# A nanobody interface on a bacterial nitroreductase domain

The target is a bacterial protein containing a nitroreductase domain, and the binder is a nanobody (VHH).

Target sequence: MTRLTDVLKRRRSIYALNRQLPVSEDEVLDLIKEATELVPDAFNMKSQRVIVVLGDKQDTLWDGIYDAFGGKVARAKIDSFKAAYGTILYFIDDNTVKALQTKFPRYADNFPVWAQQANGMLQINIWAGLAELGVGANIQHYNPVIDPLVKDMFQVPDGYRLIAQMPFGGVESEREPKEKEDISARVTVAR

Starting nanobody: QVQLQESGGGLVQPGGSLTLSCAASGYTERILLMGWFRQAPGKENEGVAAILLKVDFTTYADSVKGRFTISRDNAKDTVYLRMNSLKPEDTAIYYCASFLYDRRSGKGYRYWGQGTQVTVSS

Computed backbone of the complex, before any changes:
Amino acid sequence: MTRLTDVLKRRRSIYALNRQLPVSEDEVLDLIKEATELVPDAFNMKSQRVIVVLGDKQDTLWDGIYDAFGGKVARAKIDSFKAAYGTILYFIDDNTVKALQTKFPRYADNFPVWAQQANGMLQINIWAGLAELGVGANIQHYNPVIDPLVKDMFQVPDGYRLIAQMPFGGVESEREPKEKEDISARVTVAR
Amino acid sequence: QVQLQESGGGLVQPGGSLTLSCAASGYTERILLMGWFRQAPGKENEGVAAILLKVDFTTYADSVKGRFTISRDNAKDTVYLRMNSLKPEDTAIYYCASFLYDRRSGKGYRYWGQGTQVTVSS
């Protein structure tokens, strides 16, 4: 049985990605679906939405992102993400958030924050799951510049707000192990 | 199938101004964005500015921000690049480009104009 901490040690930001997955595409998709179902959201809000971009649409996405930035982002950097097997697009459904704000007005200011926290929990669980499968990934934030492009390309429903982009693929080169941190400055035990 | 026609290039003194235009024709209803790229002698093609047509959102390369303005004609499929405070480093062939996405095939298409020369010299 693989320990969670062993998986988290393997999970790194991998930028040298290719299109040779070490597992089947279906295994990756099943992981993404399962994680999206299982990762909690406050008040069972279910505010998280995911689009998995594959195949020709992977190429088109990153070419479009490059063009949308009008020369602000380096070609080589964008091409490194384009070279990945696919890209996971992470969203929050703001209509769901608003519905909860109306239903529980006492917590109206909390739901947007809790939805963001749930998105981070989803990202790390998918990322760790990919690492367990031997699939590399990294996180990008080309939003909000790309939001209109992404909405048009994938017919993203109104109310979905783009949070992050996770290119993923086969690992072209492994990362050097991290040096161990003295964590006592960041973790305090109170008794 | 999209055809792009640039105009407005020429020779100008440092500090001067030019406005480039690009008229799109053909299958233009699916164009998501239009932009300008340039290629100086001995250099790679680089993006200069872009406009996302549905929302009129504009982006610029850091080297031209504050000096160049991309805009569009509301009634036509035409975009403009107003270039102010021109420097010798802006000397290049400027290409209009459009990015079009075909939802049916899932493919993106980039169409290029023929290019127009901009020369900035004293």

The site comprises helical residues from target Asp56 to Phe69 and from Pro144 to Met153, together with the Gly70–Lys72 loop and Gln155. The nanobody meets the helices mainly through its three complementarity-determining regions (CDRs), while its framework forms backbone hydrogen bonds with target Gly70. Numbering runs sequentially along each chain and follows no antibody scheme.

All structures and binding effects here are model predictions, not experimental findings. Each trial is made from, and compared with, the best design so far.

## The periphery and the CDR2 contacts

The first trial places leucine in place of binder Arg30 and glycine in place of binder Asp56: a better predicted binder. Neither position contacts the target steadily, before or after, although binder Tyr101 gains a hydrogen bond to the backbone of target Met153. The benefit may be indirect, perhaps through loop shape, and cannot be assigned to either replacement. Both are carried forward.

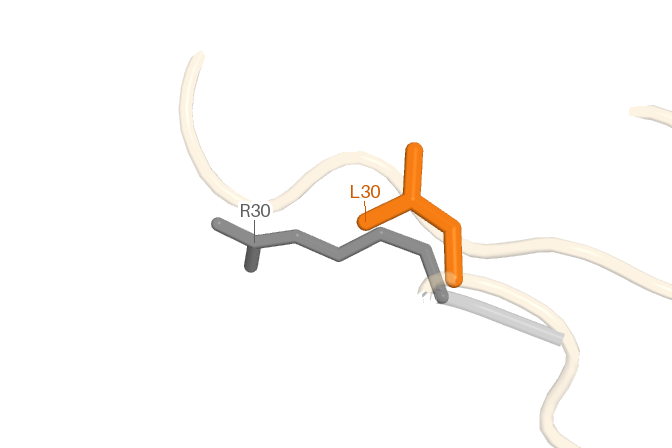
Leucine in place of Arg30, with no target residue near enough to draw; close-ups show old side chains gray, new ones orange and target residues blue. These views use one predicted model apiece and draw its polar contacts as dashes; only those that persist from model to model count as bonds in the text.

When histidine in place of Lys54 and arginine in place of Gly108 enter the binder, predicted affinity falls sharply. Lys54 forms a salt bridge with target Asp152, and the Gly108 backbone hydrogen-bonds to target Thr60. The variant has no reliable pose. Histidine is mostly uncharged and arginine needs far more room than glycine, so either could be responsible.

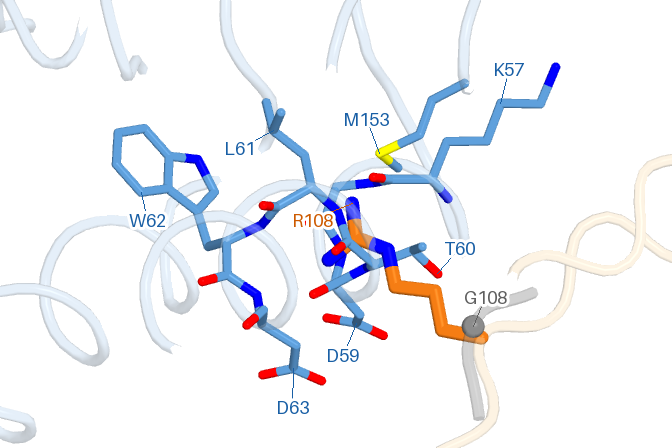
Arginine in place of Gly108, overlaid on the earlier pose near target Thr60 and Asp63.

The predicted effect of valine in place of binder Leu33 and serine in place of Thr59 is strongly negative. Leu33 rests against target Asp67 and Ala68, while Thr59 hydrogen-bonds to the backbone of target Ala68 and Gly70 and lies against Ala68 and Phe69. Serine retains the hydroxyl, but each replacement removes a carbon, and looser packing may explain why no dependable complex emerges.

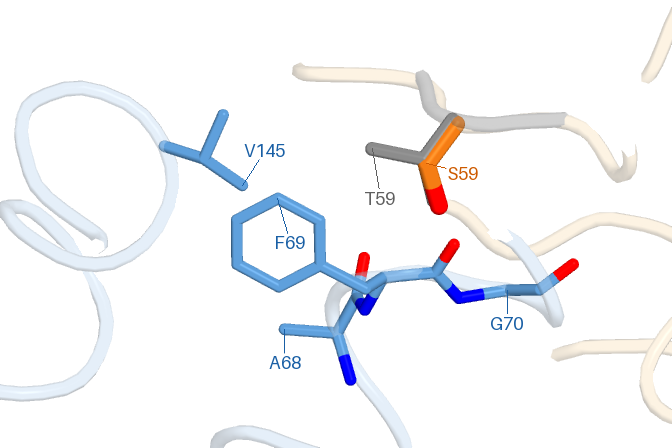
Serine in place of Thr59, overlaid on the earlier pose near target Ala68, Phe69 and Gly70.

Valine in place of binder Leu52, with phenylalanine in place of Thr59: a far worse predicted binder, with no settled orientation. Leu52 spans target Ala68 and Pro148, which valine may be too short to do. Phenylalanine removes the hydroxyl at 59 and adds a ring. Both trials at that position are consistent with a close fit for threonine, though neither isolates it.

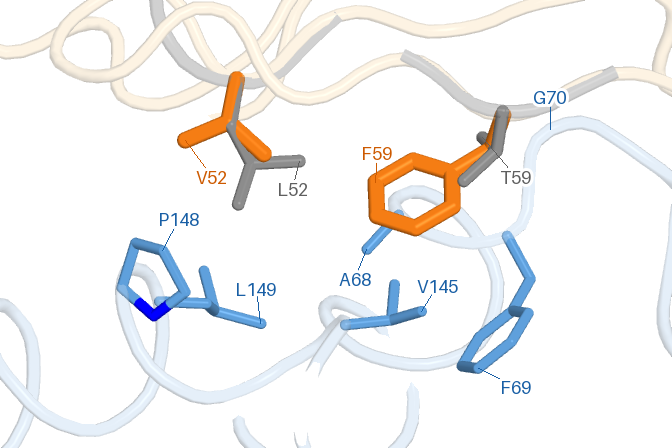
Phenylalanine in place of Thr59 and valine in place of Leu52, overlaid on the earlier pose near target Ala68, Phe69 and Pro148.

## CDR3 and the helical face

When the binder takes isoleucine in place of Leu32, tryptophan in place of Phe57, histidine in place of Gly106 and aspartate in place of Arg110, predicted affinity drops steeply. Leu32 contacts target Leu149 and Asp152, Phe57 contacts target Pro148, and the Gly106 backbone bonds to target Thr60. Arg110 forms a salt bridge with target Asp67, which aspartate would repel. That is a plausible reason for the uncertain pose, but the other replacements may contribute.

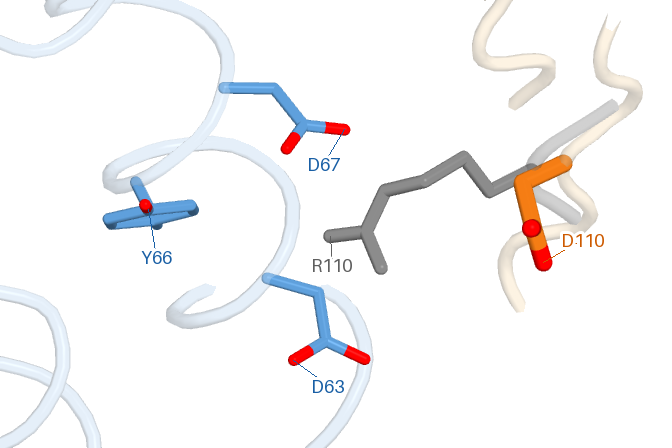
Aspartate in place of Arg110, overlaid on the earlier pose near target Asp63 and Asp67.

The predicted effect of phenylalanine in place of binder Arg110 alone is strongly negative. The ring can neither pair with target Asp67 nor donate hydrogen bonds, and the complex is no longer placed with confidence. This replacement suffices for the loss, suggesting that the acidic surface here needs a positive partner.

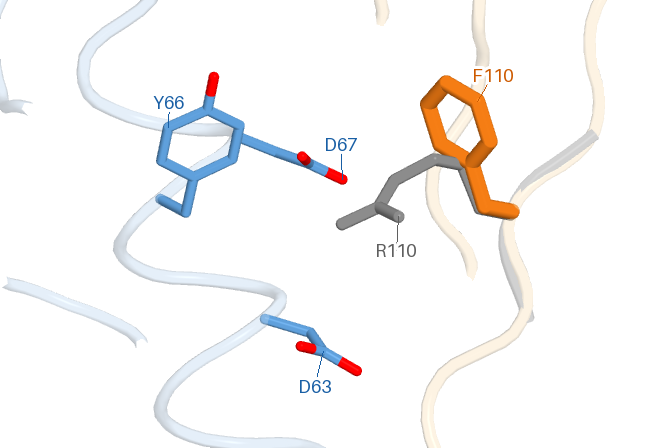
Phenylalanine in place of Arg110, overlaid on the earlier pose near target Asp63, Tyr66 and Asp67.

Valine in place of binder Leu32, isoleucine in place of both Leu52 and Val55, and alanine in place of Gly106: a much poorer predicted binder. The original aliphatic residues cover target Ala68, Pro148, Leu149 and Asp152, and Gly106 bonds to target Thr60. The replacements are chemically conservative, yet no credible pose results. Altered branching or reduced loop freedom may matter, but the contacts do not say which.

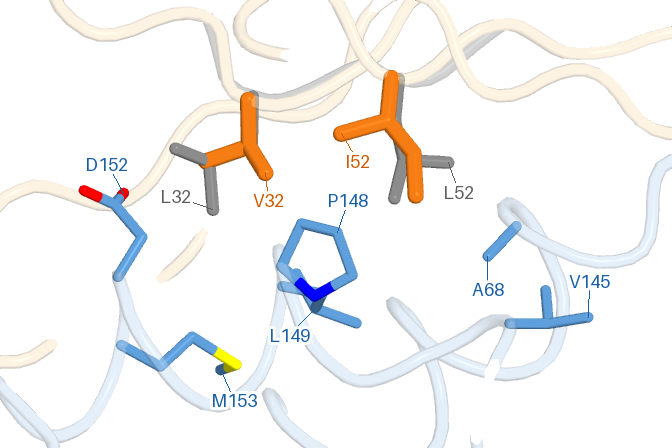
Isoleucine in place of Leu52 and valine in place of Leu32, near target Ala68, Pro148 and Leu149.

When the binder receives phenylalanine in place of Tyr101, leucine in place of both Arg103 and Lys107, and tyrosine in place of Arg110, predicted affinity falls markedly, leaving the pose unresolved. Tyr101 and Arg103 hydrogen-bond to the backbone of target Met153 and Asp152 respectively, and Lys107 lies against target Asp56. The replacements strip CDR3 of donors and positive charge, including the partner of target Asp67, which probably suits this acidic face poorly.

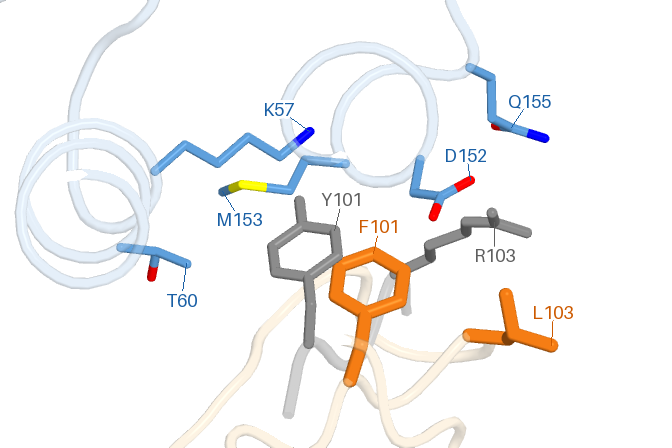
Phenylalanine in place of Tyr101 and leucine in place of Arg103, overlaid on the earlier pose near target Asp152 and Met153.

The predicted effect of histidine in place of binder Lys107 and tyrosine in place of Arg110 is strongly negative. Positive charges beside target Asp56 and Asp67 give way to largely neutral rings, and no binding mode is well supported. Losing Arg110 could account for this, so the role of Lys107 remains open.

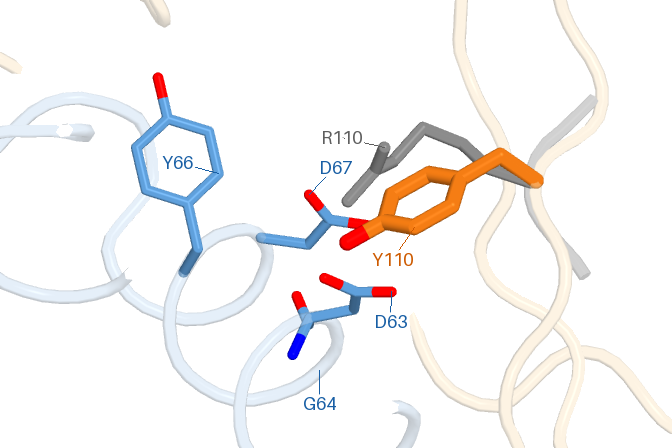
Tyrosine in place of Arg110, overlaid on the earlier pose near target Asp63 and Asp67.

Alanine in place of binder Leu33, isoleucine in place of Val55, methionine in place of Phe99 and glutamate in place of Tyr101: a far weaker predicted binder, without a trustworthy pose. Phe99 covers target Thr60, Asp63, Gly64 and Leu149, with Tyr101 against Thr60 and Met153. Removing both rings and shortening residue 33 probably hollows out the interface, while glutamate adds an acid to an acidic region. Any effect of isoleucine beside target Pro148 is obscured.

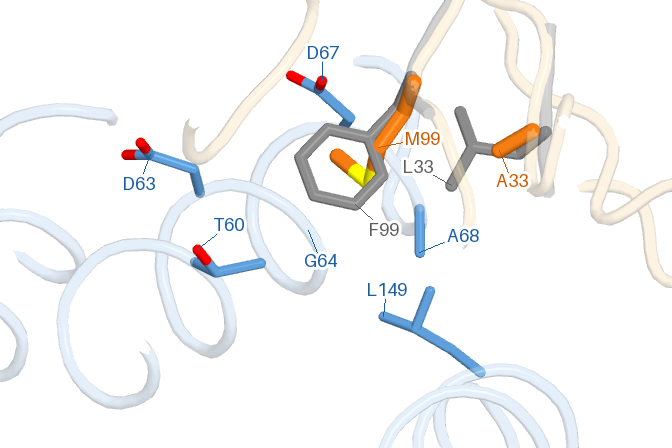
Methionine in place of Phe99 and alanine in place of Leu33, overlaid on the earlier pose near target Gly64, Ala68 and Leu149.

When the binder carries tryptophan in place of Leu52, histidine in place of Phe99, arginine in place of Gly106 and serine in place of Arg110, predicted affinity declines severely. No convincing complex is found. Serine gives up the bridge to target Asp67, and histidine offers target Leu149 a more polar ring. The bulkier residues at 52 and 106 may also crowd target Pro148 and Thr60.

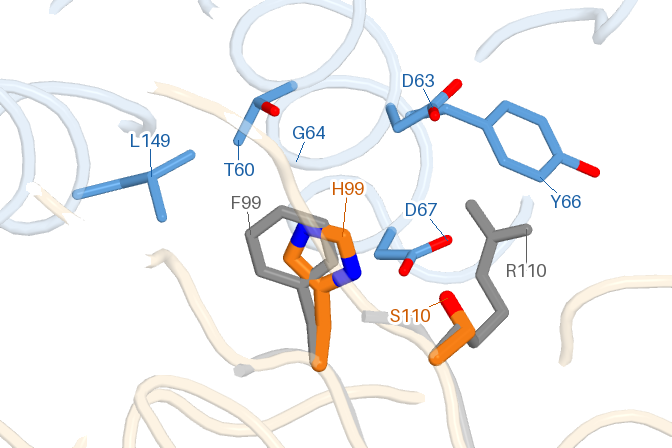
Histidine in place of Phe99 and serine in place of Arg110, overlaid on the earlier pose near target Asp63, Asp67 and Leu149.

The predicted effect of tyrosine in place of binder Leu52 and leucine in place of Arg110 is strongly negative, and the pose is again doubtful. Tyrosine may fit poorly between target Ala68 and Pro148, but leucine also leaves target Asp67 unpaired, so little can be concluded about position 52.

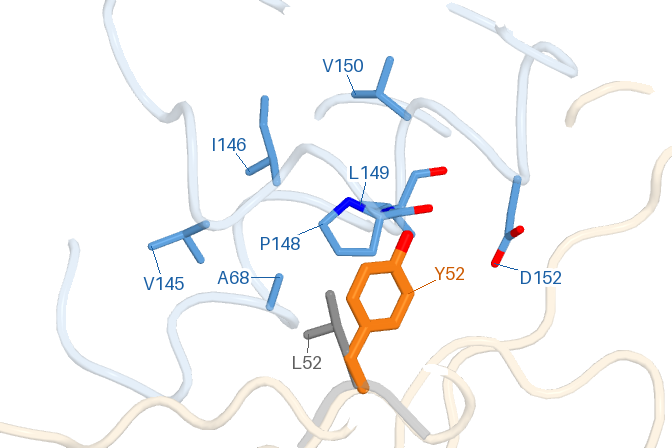
Tyrosine in place of Leu52, overlaid on the earlier pose near target Ala68, Val145 and Pro148.

## The surface around target Asp67 and Pro148

Isoleucine in place of binder Leu33: a better predicted binder. The new side chain keeps the contacts with target Asp67 and Ala68. Elsewhere, binder Phe99 gains contact with Asp67 and Arg110 hydrogen-bonds to the backbone of target Asp63, while Leu32 loses target Leu149. Since the isomers are equal in size, the branching of isoleucine probably helps its neighbours settle against the helix. The replacement is retained.

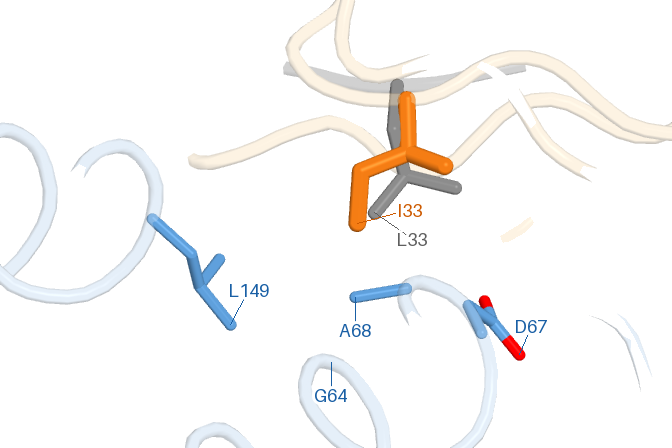
Isoleucine in place of Leu33, near target Gly64, Asp67 and Ala68.

When the binder gains glutamine in place of Leu52, proline in place of Leu53, isoleucine in place of Phe57 and threonine in place of Leu100, predicted affinity rises. Gln52 trades packing against target Ala68 and Pro148 for a hydrogen bond to the backbone of target Val145. Ile57 rests on Pro148, whereas Phe57 only grazes Val145 in the preceding design. Positions 53 and 100 have no steady target contact in either form.

Binder Leu32 also regains target Leu149, and Arg110 loses its bond to Asp63. A polar anchor beside compact hydrophobic packing may explain the improvement, although no replacement is isolated. All four are carried forward.

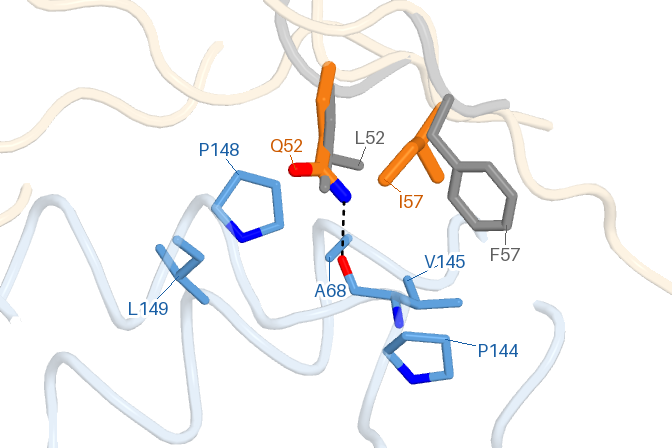
Glutamine in place of Leu52 and isoleucine in place of Phe57, near target Val145 and Pro148.

The predicted effect of phenylalanine in place of binder Arg110, in this revised background, is strongly negative. The salt bridge with target Asp67 is removed and the pose becomes unreliable, as before. The intervening changes evidently do not compensate for arginine.

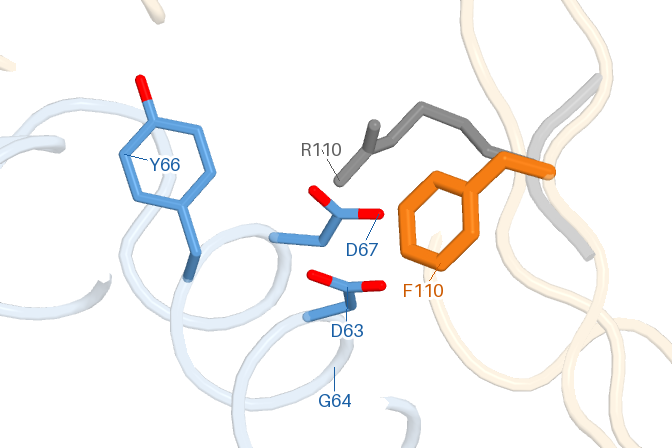
Phenylalanine in place of Arg110, overlaid on the earlier pose near target Asp63, Gly64 and Asp67.

Leucine in place of binder Phe99, with asparagine in place of Arg103: a far worse predicted binder. Phe99 covers target Asp63, Gly64, Asp67 and Leu149, whereas leucine only brushes Gly64 and Asp67. Asn103 keeps the contact with target Gln155 and adds a hydrogen bond to the Asp152 backbone, while binder Leu32 and Thr59 pick up target Met153 and Ala68 respectively. These gains do not offset the loss, which probably reflects the missing ring, though the lost charge may contribute.

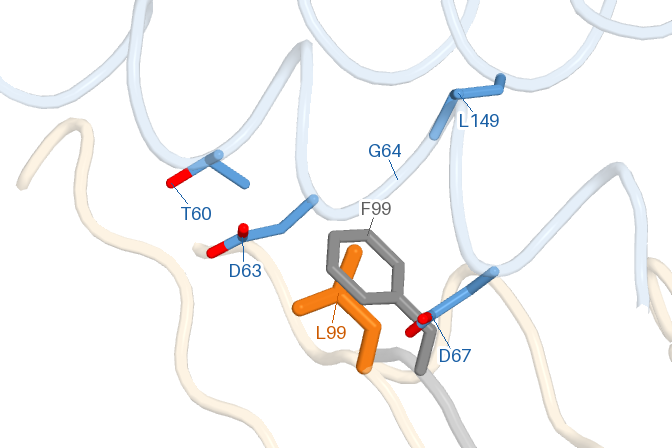
Leucine in place of Phe99, near target Gly64, Asp67 and Leu149.

When lysine in place of Ile33 and histidine in place of Lys107 enter the binder, predicted affinity falls sharply, with no secure pose. Ile33 sits against target Gly64, Asp67 and Ala68, where lysine risks burying a charge despite the nearby acid. Histidine would also weaken the salt bridge that Lys107 now makes with target Asp56. Either could explain the result.

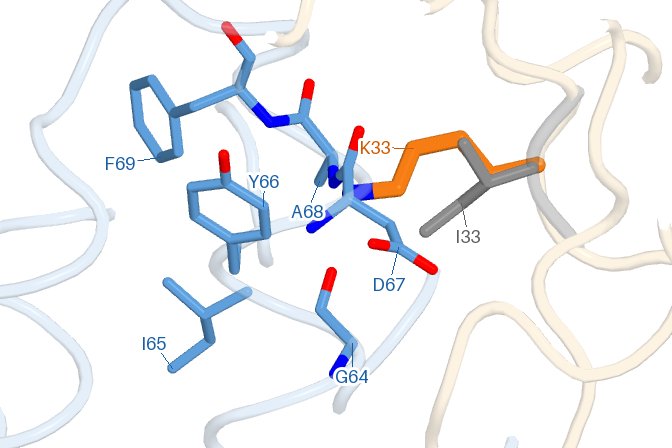
Lysine in place of Ile33, overlaid on the earlier pose near target Gly64, Asp67 and Ala68.

## The interface as a whole

The best design overall comes from the fourteenth trial. It carries Leu30, Ile33, Gln52, Pro53, Gly56, Ile57 and Thr100, is predicted to bind far better than the starting nanobody, and has a confidently modelled interface.

Final nanobody: QVQLQESGGGLVQPGGSLTLSCAASGYTELILIMGWFRQAPGKENEGVAAIQPKVGITTYADSVKGRFTISRDNAKDTVYLRMNSLKPEDTAIYYCASFTYDRRSGKGYRYWGQGTQVTVSS

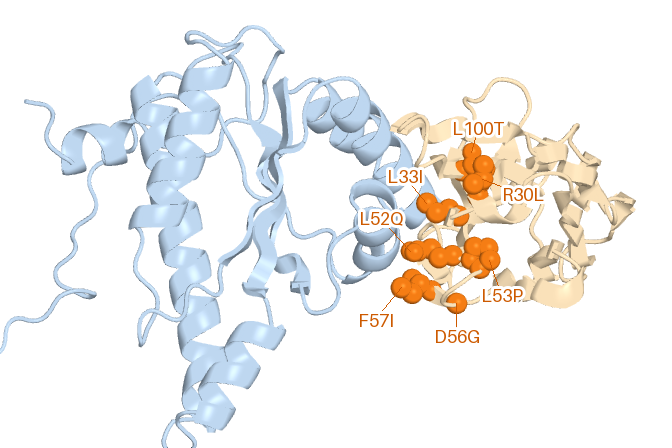
The final complex, with the target pale blue, the binder pale orange and side chains that differ from the start as orange spheres.

The predictions most clearly favor arginine at binder position 110, paired with target Asp67, and isoleucine over leucine at 33, against target Gly64, Asp67 and Ala68. With less direct support, they favor aromatic rings at 99 and 101 between the helices, threonine at 59 along the backbone of target Ala68 to Gly70, and lysine at 107 facing target Asp56. The patch around target Val145, Pro148 and Leu149 appears to suit glutamine at 52, flanked by aliphatic residues at 32, 55 and 57. The framework's backbone bonds to target Gly70 and the salt bridge from binder Asp62 to target Lys72 are present at both start and finish, but remain untested.

Above all, the predictions argue against neutral or acidic replacements of Arg110. More tentatively, they disfavor shrinking or charging residue 33, removing the ring at 99, and enlarging the CDR3 glycines at 106 and 108.